# Side-chain changes in a minibinder against acyl carrier protein

The starting design is a 73-residue minibinder that lays two helices against an acyl carrier protein from Stella.

Target sequence: MNIDDRPTLRAADIQAWLATYLAEQMGVPPEMIGPDVPFETYGLDSVDAVVMASALETEFAIEVEPALFLRNPTVDAVYAELEEEGIARIERA

Starting binder: SEIDRKLASLYGFLKPVKAKIVMYATKVKEAKEDQPGDKALLAFHQRRHAAAKLAHRILIRRIAKLYREKAQQ

All structures and outcomes here are computed predictions, not experimental measurements.

On binder helix 1, Leu10, Phe13 and Pro16 cover a nonpolar patch formed by target Val47, Val50, Pro66 and Leu70, while Lys20 pairs with target Asp45 and Asp48. On helix 2, Arg47 and Arg48 hydrogen-bond to the target backbone at Glu24 and Gln25, and Ala55 and Ile58 rest on target Val51 and Ser54. Farther along, binder Arg62 pairs with target Glu57 and Glu63, and binder Lys65 with Glu63.

## Y24F+R47Q+L59F

Binder Tyr24 has no steady target contact, Arg47 bonds to the backbone of target Glu24, and Leu59 grazes target Pro66. Predicted affinity after these changes stands far below that of the starting design. No reliable pose emerges, and the three effects cannot be separated.

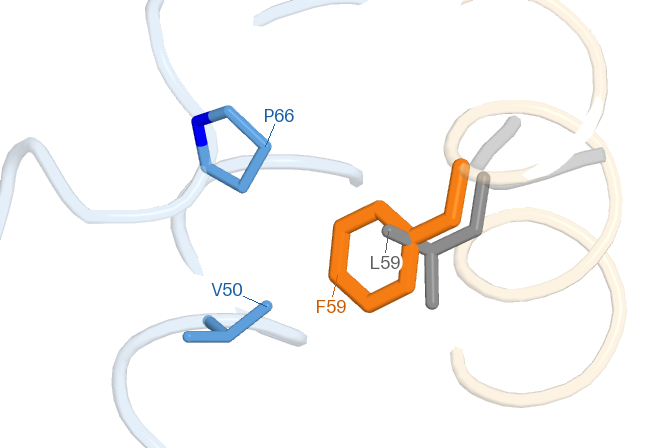
L59F near target Val50 and Pro66, with the old side chain gray, the new one orange and target residues blue. Only one of the repeated predictions is pictured each time, with dashes for its possible hydrogen bonds; the text counts only contacts that most of the models share.

## K20L

Binder Lys20, in helix 1, forms salt bridges with target Asp45 and Asp48 and leans on Val47. The mutant is predicted to bind worse and is dropped. Its placement is uncertain. Leucine cannot pair with the aspartates, which may matter in this version of the interface.

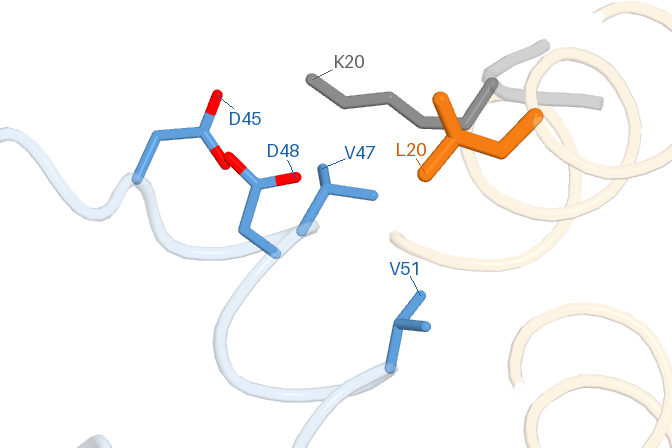
K20L with target Asp45, Val47, Asp48 and Val51.

## A55Q

Binder Ala55, in helix 2, sits against target Val51. The complex bearing A55Q is likely much looser than the starting one. No dependable pose is found; a long polar side chain probably fits poorly where a methyl group meets a nonpolar surface.

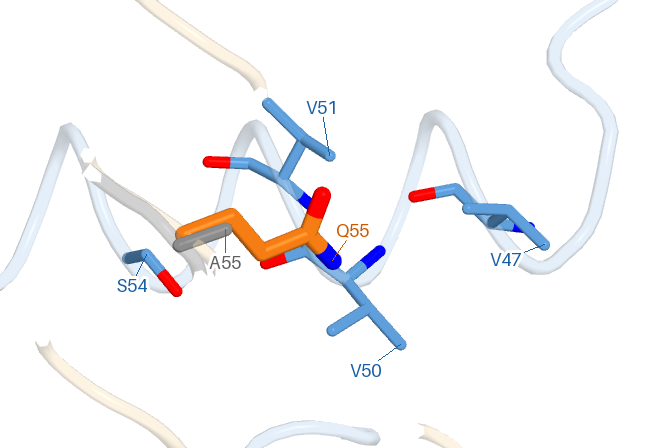
A55Q, overlaid on the earlier pose, with target Val47, Val50, Val51 and Ser54.

## L59T

Binder Leu59, in helix 2, only brushes target Pro66. The prediction is a steep decline in affinity, with no settled pose. So light a contact hardly explains this, though threonine is less hydrophobic and less suited to helices.

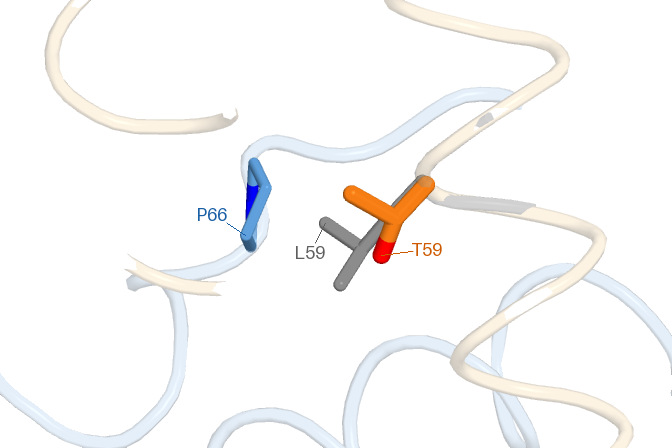
L59T, overlaid on the earlier pose, near target Pro66.

## R47L

Binder Arg47, in helix 2, donates a hydrogen bond to the backbone of target Glu24. In predicted binding, the starting design holds a large advantage over this mutant. The leucine mutant cannot be placed reliably, plausibly because its side chain has no donor to offer.

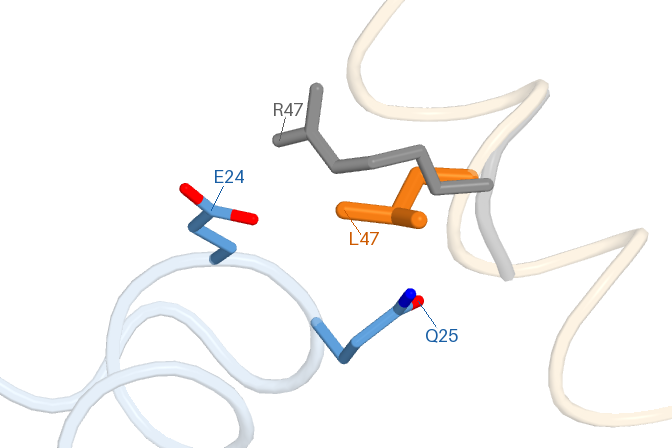
R47L, overlaid on the earlier pose, with target Glu24 and Gln25.

## K20F

An aromatic ring replaces binder Lys20, the partner of target Asp45 and Asp48. Predicted binding is much weaker, and the pose is unresolved. Like leucine, phenylalanine puts uncharged hydrocarbon beside carboxylates, and its rigid bulk may add to the cost.

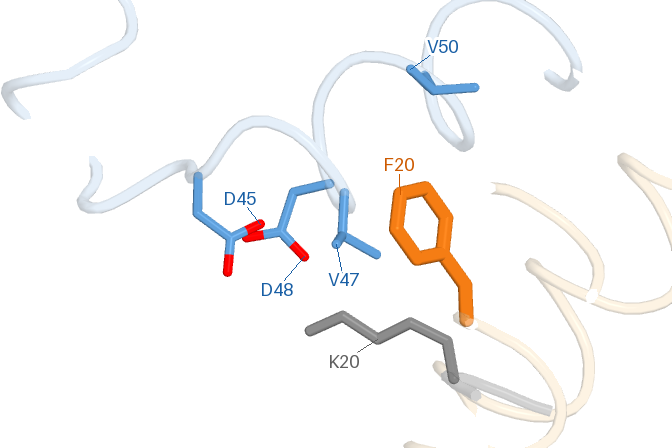
K20F with target Asp45, Val47, Asp48 and Val50.

## L10D

Binder Leu10, in helix 1, packs against target Pro66. Predicted affinity after L10D stands above that of the starting design, making this the best design so far. Asp10 hardly reaches the proline, but binder Arg62 now packs there. Binder Lys6 also gains a salt bridge to target Glu65, and binder Phe44 meets target Gln25. The benefit therefore seems indirect, arising as other side chains settle.

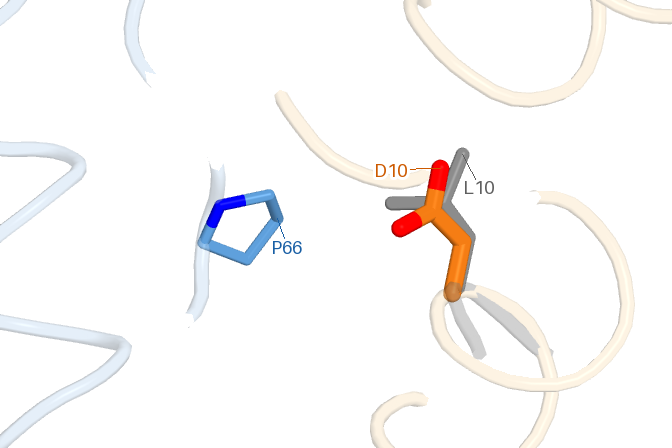
L10D beside target Pro66.

## V17H+R47K

Binder Val17, in helix 1, lightly touches target Val47 and Val50, while Arg47 bonds to and packs against target Glu24. The mutant is predicted to bind far worse and is set aside, with no trustworthy pose. Histidine may crowd the valines, or lysine may fail to reproduce arginine's bond; neither change is isolated.

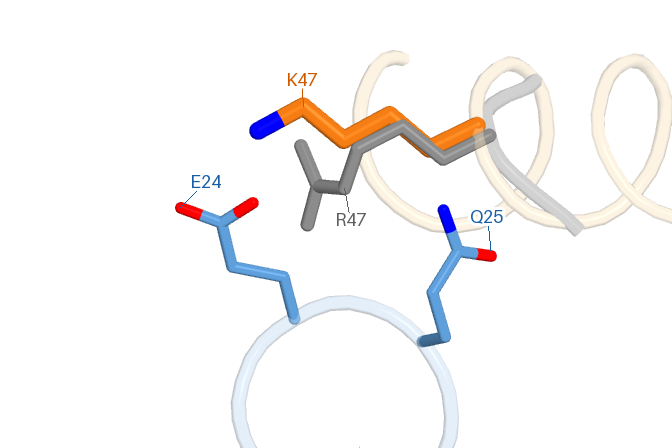
R47K, overlaid on the earlier pose, with target Glu24 and Gln25.

## K6R

Binder Lys6, in helix 1, pairs with target Glu65. The K6R complex is likely much looser than that of the best design so far. Its pose is uncertain, and since arginine keeps the charge, the contacts offer no clear explanation.

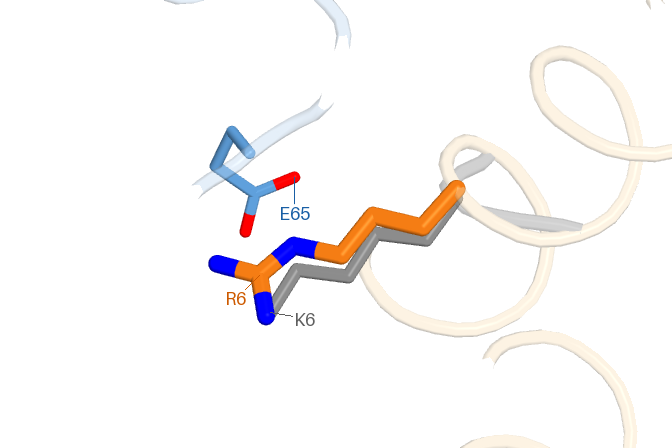
K6R, overlaid on the earlier pose, with target Glu65.

## P16A+A31S

Binder Pro16, in helix 1, now only skims target Val47, and the loop residue Ala31 has no steady target contact. The prediction is an improvement in affinity, and both changes are carried forward. Ala16 packs on target Val47, Ser31 stays clear of the target, and binder Phe44 leaves target Gln25. Removing proline may regularize the helix, although a contribution from Ser31 cannot be excluded.

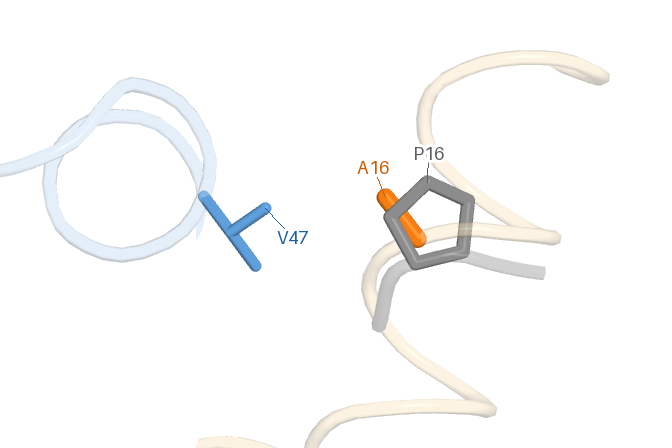
P16A beside target Val47.

## R47L+L54D+I58V

In binder helix 2, Arg47 holds target Glu24, Leu54 packs on target Thr58, and Ile58 on target Ser54. Predicted binding strongly favors the best design so far, and the mutant finds no firm pose. R47L was already costly alone, so the effects of shortening Ile58 and placing aspartate near an acidic target remain unknown.

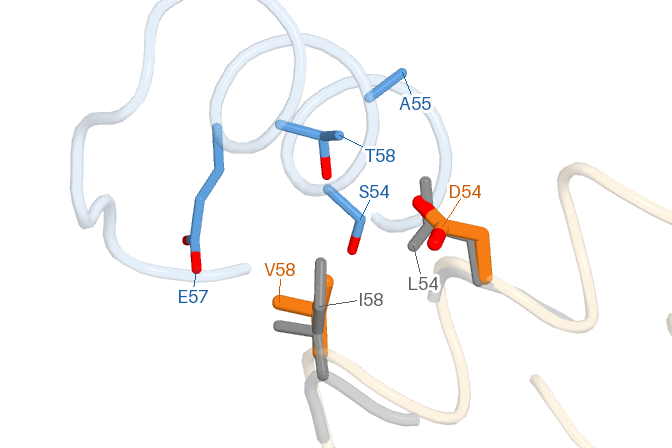
I58V and L54D, overlaid on the earlier pose, with target Ser54, Ala55, Glu57 and Thr58.

## Q35S

Binder Gln35 lies in a loop and makes no lasting target contact. Predicted binding after Q35S is much weaker, with no reliable placement. The interface contacts do not account for this.

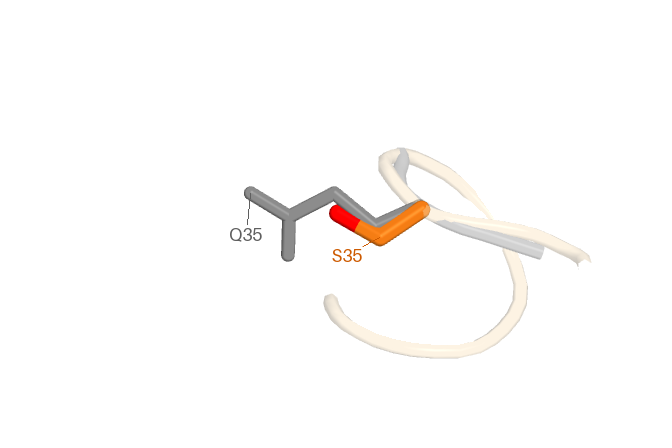
Q35S, overlaid on the earlier pose, with no target residue close enough to draw.

## A51V

Binder Ala51, in helix 2, lies at the edge of contact with target Tyr21, Gln25 and Val51. Predicted affinity rises above that of the best design so far, and the change is kept. The new valine packs on target Val47, and the pose shifts. Binder Arg5 and Lys6 gain salt bridges to target Glu65 and Glu63, respectively, though binder Glu2 comes close to the like-charged Glu65. Binder Ala55, Leu59 and Arg62 lose contacts with target Val51, Pro66 and Glu65, respectively. The gain may owe more to this repositioning than to the valine's own contact.

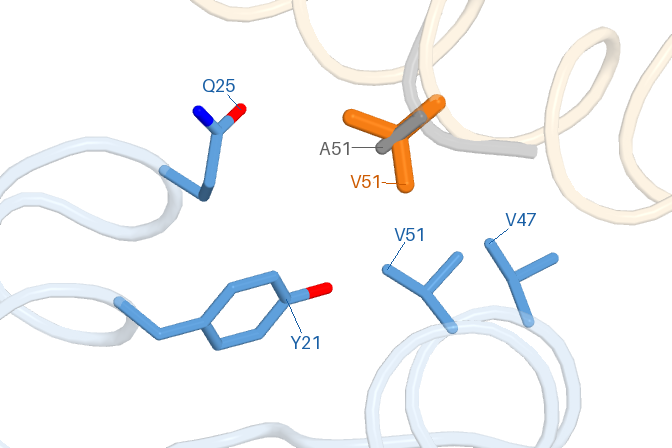
A51V, with the old binder overlaid on the new pose, near target Tyr21, Gln25, Val47 and Val51.

## K20A+Q35S+V51A

Binder Lys20 pairs with target Asp45 and packs on Asp45 and Val47, Gln35 is away from the interface, and binder Val51 rests on target Val47. The mutant is predicted to bind better and becomes the best design so far. Both alanines touch the target only lightly, Ser35 makes no steady contact, and binder Arg62 loses its backbone bond to target Val64.

No single change can take the credit. Still, the Lys20 salt bridge and the binder's Val51 appear dispensable here, and Q35S, costly alone, is tolerated. The effect of a change evidently depends on the surrounding sequence and pose.

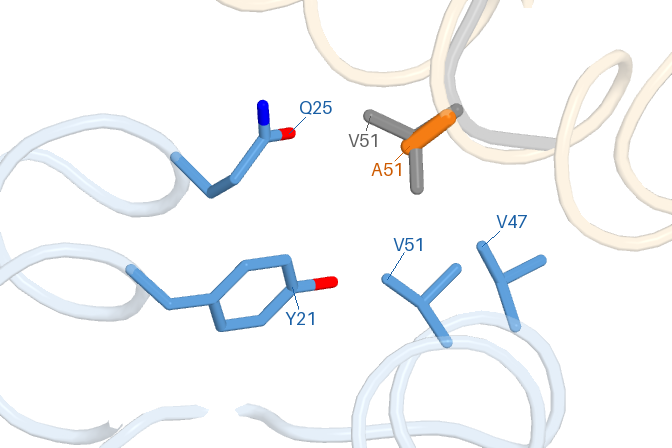
V51A with target Tyr21, Gln25, Val47 and Val51.

## A20H

Binder Ala20 makes only glancing contact with target Val47. The A20H complex is likely about as tight as that of the best design so far, so alanine stays. His20 packs on target Asp45 and Val47, and binder Arg48 gains a hydrogen bond to target Gln25. These additions may simply offset the cost of accommodating the ring.

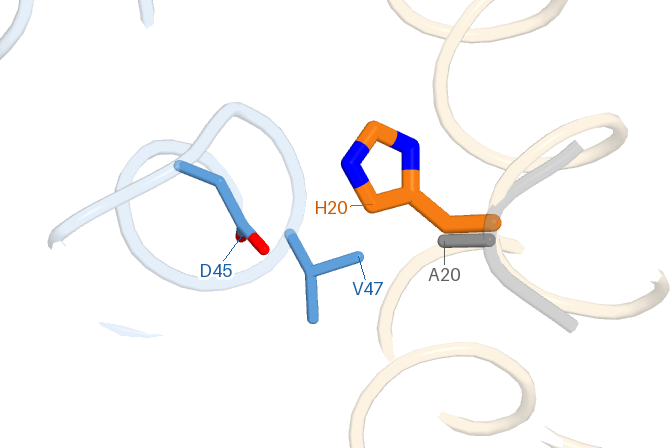
A20H with target Asp45 and Val47.

## H56K

Binder His56, in helix 2, has no steady target contact. The prediction is a sharp decline in affinity. Lys56 also stays off the target, but the pose shifts, reversing the contact changes that A51V brought at binder Glu2, Arg5, Lys6, Ala55, Leu59 and Arg62. Position 56 may influence the pose through the binder's own structure.

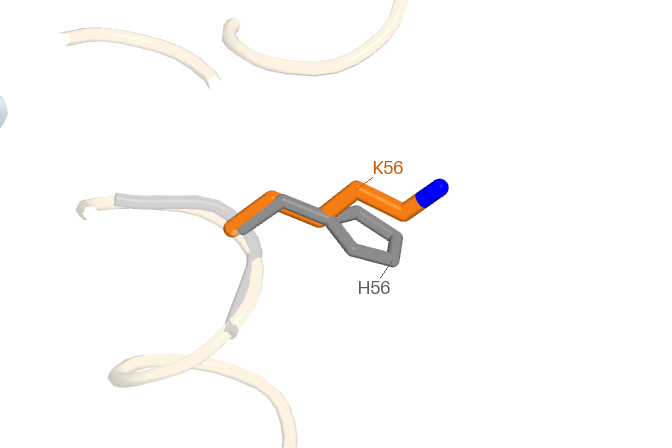
H56K, with the old binder overlaid on the new pose and no target residue close enough to draw.

## F13Y

Binder Phe13, in helix 1, nestles among target Ser46, Ala49, Val50, Pro66, Ala67 and Leu70. In predicted binding, the best design so far wins by a wide margin. The mutant has no convincing pose, probably because this snug, largely nonpolar pocket cannot house a hydroxyl group.

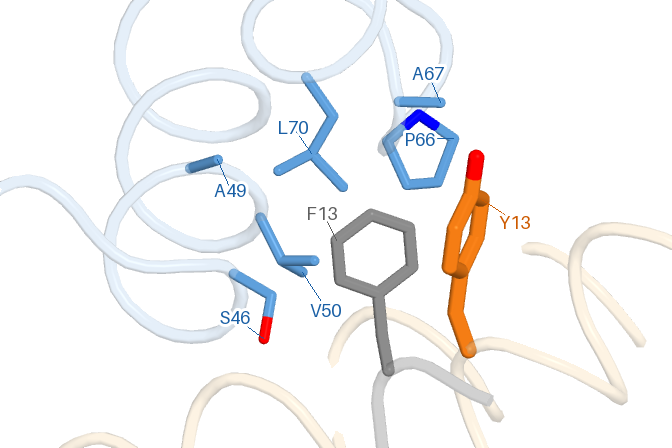
F13Y with target Ser46, Ala49, Val50, Pro66, Ala67 and Leu70.

## R47Q

Binder Arg47 still bonds to the backbone of target Glu24. Predicted binding after R47Q is much weaker. Gln47 makes no steady target contact, and the pose shifts: binder Phe44 and Arg48 leave target Met26, and binder Lys6 leaves target Glu63. Glutamine, shorter and neutral, apparently cannot anchor this end of the helix.

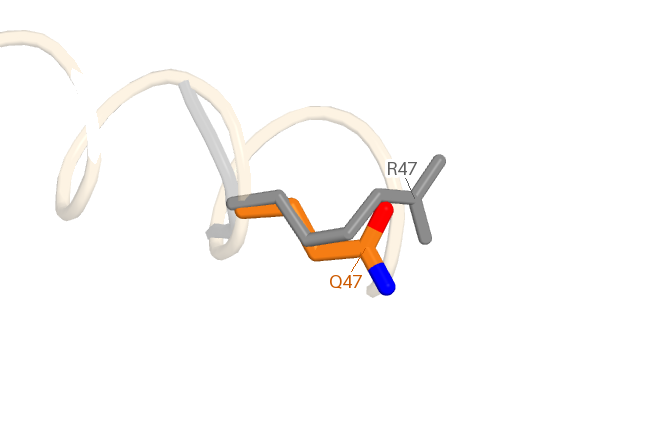
R47Q, with the old binder overlaid on the new pose and no target residue close enough to draw.

## The final design

The best design overall carries L10D+P16A+K20A+A31S+Q35S. It is predicted to bind far better than the starting design, and its interface is modelled with confidence.

Final binder: SEIDRKLASDYGFLKAVKAAIVMYATKVKESKEDSPGDKALLAFHQRRHAAAKLAHRILIRRIAKLYREKAQQ

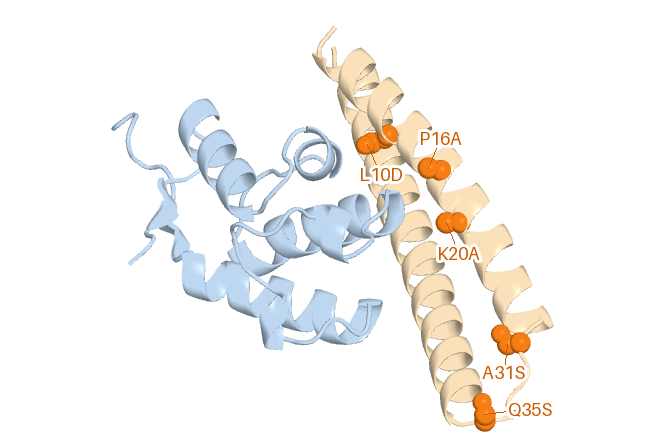
The final complex, with the target pale blue, the binder pale orange and side chains that differ from the start as orange spheres.

## What the target wants

The predictions favor a nonpolar center bordered by positive charge. Binder Phe13 fills the pocket around target Val50, Pro66 and Leu70, where even tyrosine is disfavored. Binder Val17, Ala52, Leu54, Ala55, Ile58 and Leu59 cover target Val47, Val50 and Val51. Within this group, glutamine at 55 and threonine at 59 fare badly in the starting design.

At the border, the predictions favor arginine at binder position 47, bonded to the backbone of target Glu24; every mutant lacking it loses ground. Binder Arg48 pairs with target Asp45 and Asp48 and joins binder Phe44 on target Met26. Binder Arg5, Lys6 and Arg62 meet target Glu65, Glu63 and Glu57, respectively, and arginine is a poor substitute at position 6.

Binder position 10 does better with aspartate than leucine, and alanine suits position 16, at least alongside Ser31. Position 20 accepts alanine or histidine in the final setting, whereas leucine and phenylalanine are disfavored in the starting one. Changes away from the interface, such as H56K, also call for caution, since they can disturb the whole predicted pose.